Student: How does a small protein grip a surface where greasy side chains sit among charged ones? That is the problem at this site on an NAD(P)H-dependent oxidoreductase from an Acidimicrobiia bacterium, and the starting design is a 94-residue minibinder.

The target sequence is: MKILGISGSLRSDSFNTAALRVAADVAPDGVTVEVHPLNDIPLYNFDVEEEVGFPEPVAVLRQAMADADGLLIASPEYNYSMTGALKNAIDWASRGGSDSPLKFIPTAMLGVGGRFGTLRAQLHLREVMLHAQARVVDDIQVYIPRSDAEFDDDRKVTSERYVHQIERLVAALAELINHG

The starting binder is: SNELSSPRAKELLAEARRVAQNLSPEARNHVLAVLNAAEFEGSSPEAQREIRETFQLVMRYMALKAGVLGDDSNLGYLEELKTLIDQILDAENS

Structure prediction before any mutation:
Amino acid sequence: MKILGISGSLRSDSFNTAALRVAADVAPDGVTVEVHPLNDIPLYNFDVEEEVGFPEPVAVLRQAMADADGLLIASPEYNYSMTGALKNAIDWASRGGSDSPLKFIPTAMLGVGGRFGTLRAQLHLREVMLHAQARVVDDIQVYIPRSDAEFDDDRKVTSERYVHQIERLVAALAELINHG
Amino acid sequence: SNELSSPRAKELLAEARRVAQNLSPEARNHVLAVLNAAEFEGSSPEAQREIRETFQLVMRYMALKAGVLGDDSNLGYLEELKTLIDQILDAENS
Repeated sequence: MKILGISGSLRSDSFNTAALRVAADVAPDGVTVEVHPLNDIPLYNFDVEEEVGFPEPVAVLRQAMADADGLLIASPEYNYSMTGALKNAIDWASRGGSDSPLKFIPTAMLGVGGRFGTLRAQLHLREVMLHAQARVVDDIQVYIPRSDAEFDDDRKVTSERYVHQIERLVAALAELINHG
Repeated sequence: SNELSSPRAKELLAEARRVAQNLSPEARNHVLAVLNAAEFEGSSPEAQREIRETFQLVMRYMALKAGVLGDDSNLGYLEELKTLIDQILDAENS
């Protein structure tokens, strides 16, 4: 079972990218979490799509989503919302109507940061994914306020409560993948 | 310390947590995240504004989802919780 990890942060030392590595560490046997960076995804432009279809980095991302059994999205929060880079990647992945790899894909999300552990960004992301018809894990949410958690030198959360929440989120995503 | 301090506000918070138990698991978890912020930062004026705004976002999303799924069972409890959150913060400021 392959879960594709998407971080909304482009920087390599992000707490949200590190949270995906924690998810990989605590994944059940037979479940892998592989991170796909967004650094090379160009800004969505309808003229580009109309002329050439999907630029190579976009086509690779869309194929990685199509080949995965599910998505795990770690969303930072800026201005009450997800990052521009994350939304841009979703815009490209949403194209193609019924051919969109987002349609019916099992999805879970988490976030590290701010007073609300990226809750507001995740609410916006849930609305976006609802429209995209992704199958979002709804019975477990992971909101990690930075001030409420401990982290190692690699920015991975070490607080037992949050590590356990991430473990449960990945297990719930794996269950959604298997049952539906 | 920015923790909620008024005894009346704390009583109202306990009631809000109890009302939240009637929500679906998803709605409950969104609400509990807001109530936790109220507990630990509810005396801060900046946090109070963000708590009110964030709960409006929770209500907005849950109303949208209720319309898509045809299941509005959370909405009455969310309206009650909005009233309780306003009362918690008003009590803290009184």

Tutor: The site mixes nonpolar residues such as Phe116, Leu119 and Leu123 with positive Arg115, Arg120 and Arg126 and negative Glu127 and Asp138. The binder meets it with its second and third helices. All the structures and outcomes we discuss come from computer models, with no experiment to confirm them.

Student: The first candidate has glycine in place of the binder's Ala33, which lies in the second helix against the target's Tyr143. How does it fare?

Tutor: Computed binding goes down. Gly33 only grazes the target's Phe116, and the Tyr143 contact is gone, as is the one between binder Leu64 and target Leu130. The alanine methyl probably fills useful space, and glycine also tends to destabilize helices.

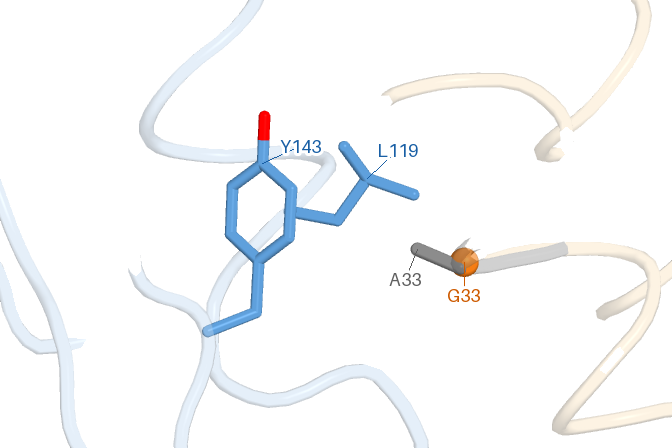
Glycine in place of Ala33 near target Leu119 and Tyr143, with the old side chain gray, the new one orange and target residues blue. Each close-up shows one of several predicted models, with close polar atoms joined by dashes; only those that persist from model to model count as bonds in the text.

Student: In the binder's third helix, Val58 just brushes the target's Leu123. What about methionine there?

Tutor: It scores below the running best, still the starting design. Met58 does settle against Leu123, so the contacts alone don't explain the drop. An added nonpolar contact is no guarantee of a gain.

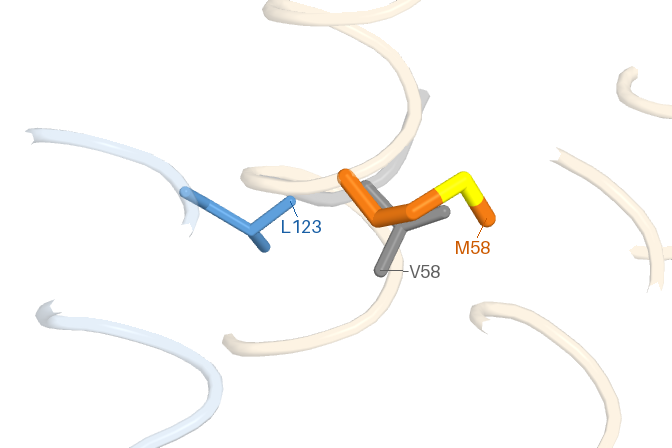
Methionine in place of Val58, with target Leu123.

Student: The binder's Glu41, in the second helix, rests against the target's Arg115 and forms a salt bridge with it. Suppose it becomes serine?

Tutor: That is predicted to be tolerated, with no real change, so the running best keeps glutamate. Ser41 still touches Arg115 and hydrogen-bonds to it. A neutral polar partner can apparently stand in for the charged one.

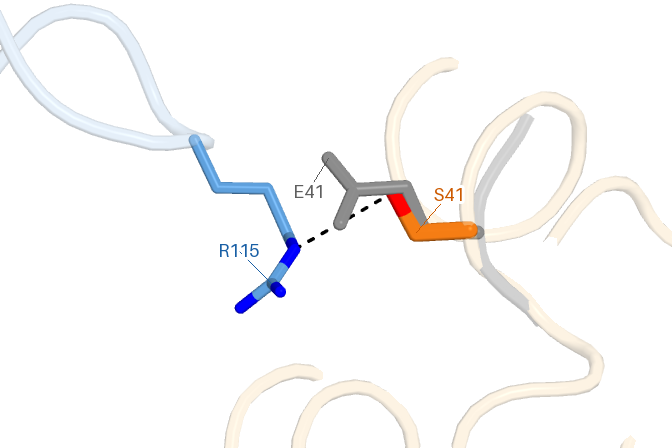
Serine in place of Glu41, with target Arg115.

Student: Glu26, in the binder's second helix, presses against the target's Asp138, negative beside negative. What does tyrosine in place of Glu26 do?

Tutor: It comes out far behind in the prediction. Tyr26 still lies against Asp138, and binder Tyr61 gains a hydrogen bond to that aspartate. However, Tyr61 loses contact with target Glu127, and binder Thr54 with target Leu119. The bulky ring may shift how the binder sits, costing more than the relief of repulsion is worth.

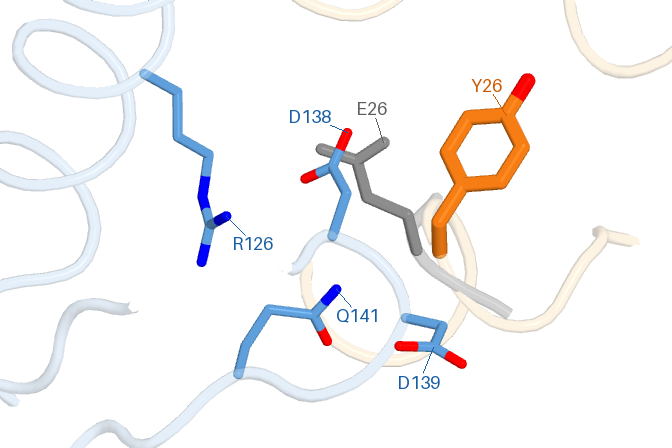
Tyrosine in place of Glu26, with target Arg126, Asp138, Asp139 and Gln141.

Student: On the same helix, Val34 makes only glancing contact with the target's Phe116 and Leu119. And alanine there?

Tutor: The substitution is predicted to be damaging. Ala34 has no lasting contact with the target. Valine may help enclose that nonpolar patch, or support the binder's own packing, more than its light touch suggests.

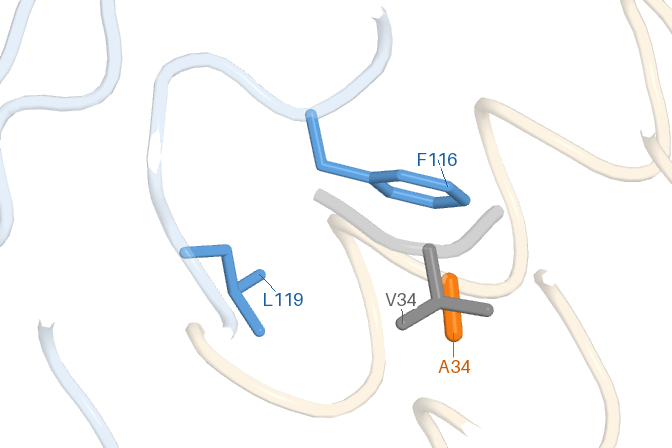
Alanine in place of Val34, with target Phe116 and Leu119.

Student: Lys65, in the binder's third helix, forms a salt bridge with the target's Asp138. What happens with leucine?

Tutor: Computed binding goes up, and Leu65 joins the running best. The leucine itself has no persistent target contact. Elsewhere, binder His30 gains contact with target Leu119, while binder Leu64 loses Leu130. The cause is unclear, though an exposed salt bridge is often worth little, and leucine may help the helices settle differently.

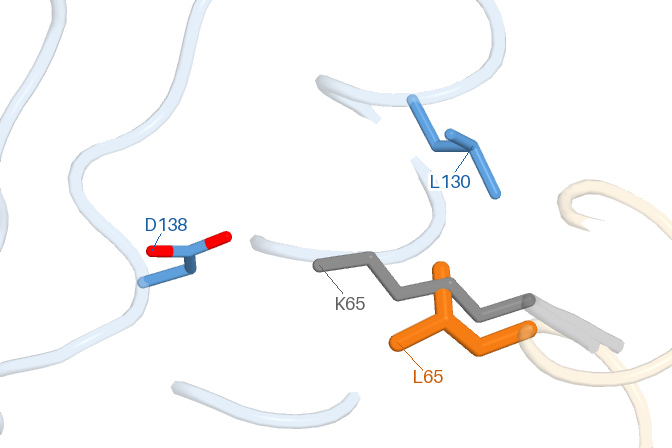
Leucine in place of Lys65, with target Leu130 and Asp138.

Student: With Leu65 kept, consider valine in place of Ala33, the binder residue resting on the target's Tyr143.

Tutor: This candidate scores above the running best and replaces it. Val33 keeps Tyr143 and also reaches the target's Phe116 and Leu119. Glycine, alanine and valine rank in order of size here, which suggests a nonpolar hollow that alanine only partly fills.

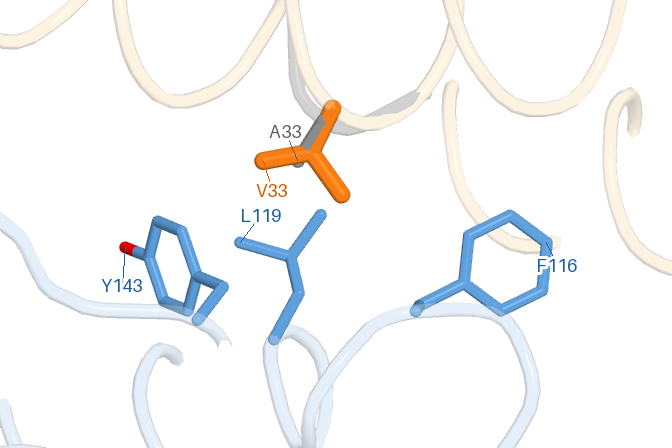
Valine in place of Ala33, with target Phe116, Leu119 and Tyr143.

Student: Gly67, in the binder's third helix, makes no regular contact with the target. What if it is alanine?

Tutor: The prediction is essentially level, so glycine stays. Ala67 also remains clear of the target, although binder Leu64 regains target Leu130. Alanine usually suits a helix better than glycine, but no advantage shows here.

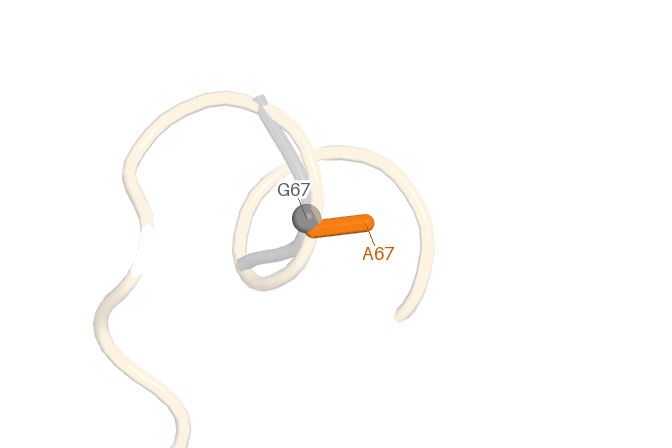
Alanine in place of Gly67, with no target residue near enough to be drawn.

Student: How about arginine in place of the binder's Glu41, the salt-bridge partner of the target's Arg115?

Tutor: That comes out behind in the prediction. Arg41 still lies against Arg115, but now two positive charges sit close together. Since neutral serine is tolerated, repulsion is a likelier cause than the missing salt bridge.

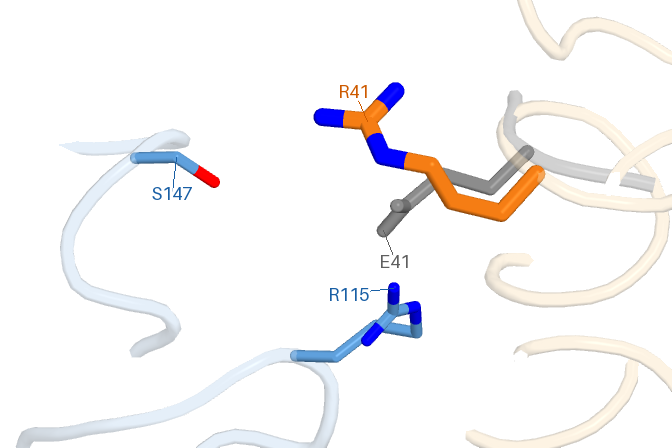
Arginine in place of Glu41, with target Arg115 and Ser147.

Student: Leu57, in the binder's third helix, leans on the target's Arg120. What does glutamate do there?

Tutor: Computed binding holds about steady, and leucine is retained. Glu57 leans on Arg120 too, without forming a salt bridge. Nearby binder glutamates trade partners: Glu53 takes the salt bridge to Arg120 from Glu50, and Glu50 takes the hydrogen bond to target Tyr80 from Glu53. The extra charge seems to rearrange the network without adding to it.

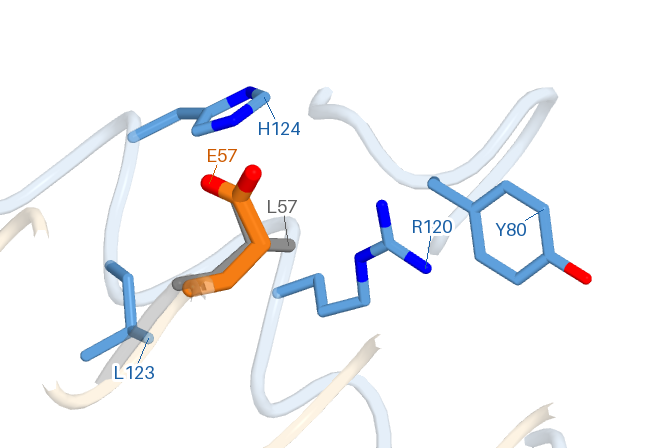
Glutamate in place of Leu57, with target Tyr80, Arg120, Leu123 and His124.

Student: In the running best, Ala37 of the second helix touches the target's Arg115 and Phe116. What about valine in its place?

Tutor: It is predicted to be advantageous, and Val37 is carried forward with Val33 and Leu65. Its partners are unchanged, so the gain plausibly comes from covering more of the phenylalanine ring and the arginine's hydrocarbon stem. It sits one helical turn from Val33, facing the same way.

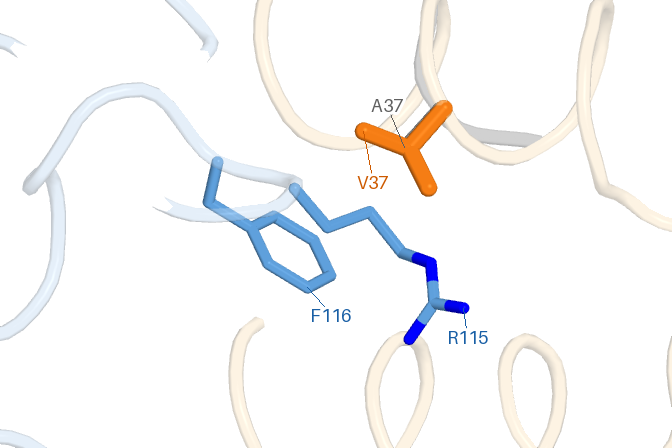
Valine in place of Ala37, with target Arg115 and Phe116.

Student: The binder's Asn29, also in the second helix, hydrogen-bonds to the target's Gln141. How does tyrosine compare?

Tutor: It scores below the running best. Tyr29 lies against the target's Ile140 and Gln141, but the hydrogen bond is lost. This polar edge seems better served by a small amide than by a broad ring.

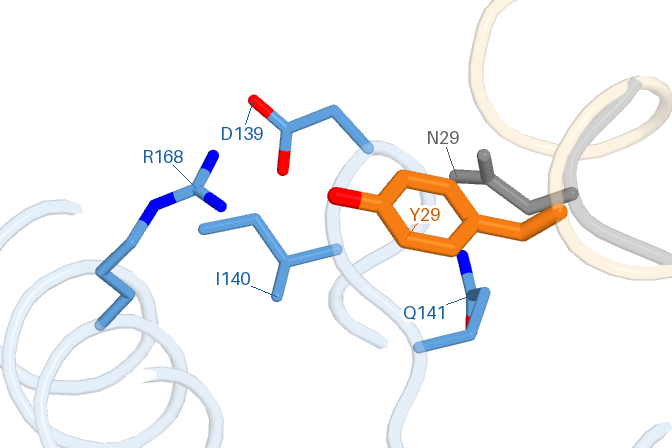
Tyrosine in place of Asn29, with target Asp139, Ile140, Gln141 and Arg168.

Student: Glu50, in the binder's third helix, forms salt bridges with the target's Arg115 and Arg120 and touches Phe116. What follows from tryptophan in place of Glu50?

Tutor: Computed binding goes down sharply. Trp50 contacts the target's Tyr80, Phe116 and Arg120, but cannot form salt bridges. Binder Glu26 and Asn29 gain contacts along the target's stretch from Asp138 to Gln141, while His30 loses target Leu119, Val33 loses Phe116 and Val37 loses Arg115. Probably the arginines miss their countercharge and the large ring also nudges the second helix out of position.

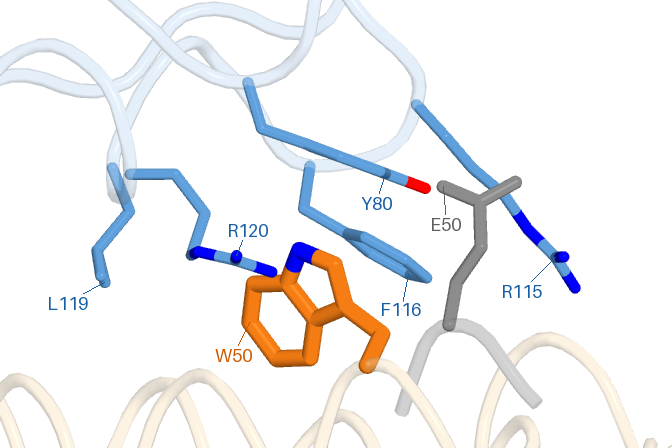
Tryptophan in place of Glu50, with target Tyr80, Arg115, Phe116, Leu119 and Arg120.

Student: His30, in the binder's second helix, touches the target's Leu119, Leu123, Arg126 and Gln141, and hydrogen-bonds to Tyr143. What if it becomes proline?

Tutor: The two come out roughly even in the prediction, and histidine stays. Pro30 keeps only Leu119, while binder Pro25 picks up target Asp139. Those contacts don't explain the tie, especially as proline often disrupts helices. A residue with many neighbors is not necessarily indispensable.

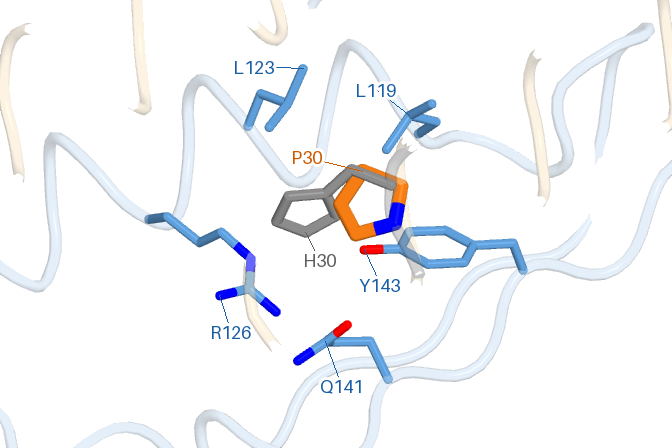
Proline in place of His30, with target Leu119, Leu123, Arg126, Gln141 and Tyr143.

Student: Thr54, in the binder's third helix, nestles among the target's Phe116, Leu119 and Arg120. And methionine there?

Tutor: That is predicted to be severely damaging. Met54 has the same neighbors, and binder Pro25 and Leu57 gain contacts with target Asp139 and Leu123, respectively. But Glu50 loses its salt bridge to Arg120, and Glu53 its hydrogen bond to Tyr80. The longer side chain probably overfills the space and disturbs the polar network beside it.

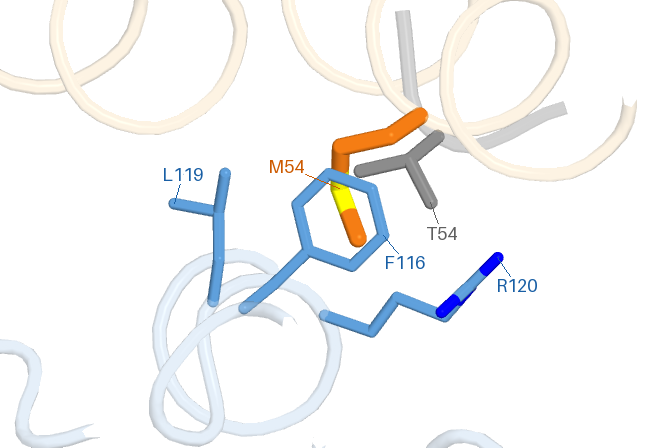
Methionine in place of Thr54, with target Phe116, Leu119 and Arg120.

Student: Which design is best overall?

Tutor: The one with leucine in place of Lys65 and valines in place of Ala33 and Ala37. It comes out far ahead of the starting design in the prediction, and its interface is modelled with confidence.

Its sequence is: SNELSSPRAKELLAEARRVAQNLSPEARNHVLVVLNVAEFEGSSPEAQREIRETFQLVMRYMALLAGVLGDDSNLGYLEELKTLIDQILDAENS

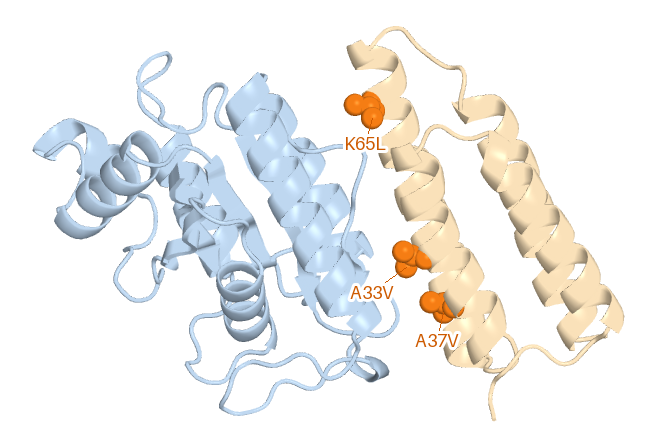
The whole final complex, with the target pale blue, the binder pale orange and the side chains that differ from the start as orange spheres.

Student: So what does this target want from a binder?

Tutor: The predictions favor compact nonpolar side chains over the target's Phe116, Leu119 and Tyr143: valine at binder positions 33 and 37, supported by Val34, with a small Thr54 alongside. They favor glutamate at 50, between the target's Arg115 and Arg120, and asparagine at 29 for Gln141. Position 41 accepts glutamate or serine, and 65 does better with leucine than with lysine, despite the lost salt bridge. Binder Arg60 and Tyr61 also meet target Glu127 in the model, though no substitution probes them, and His30 and Leu57 appear replaceable.

The predictions argue against a positive charge facing Arg115, shrinking position 33 or 34, aromatic rings at 26, 29 or 50, and methionine at 54 or 58. They favor filling the nonpolar patch in small steps while leaving the charged network around Arg120 intact.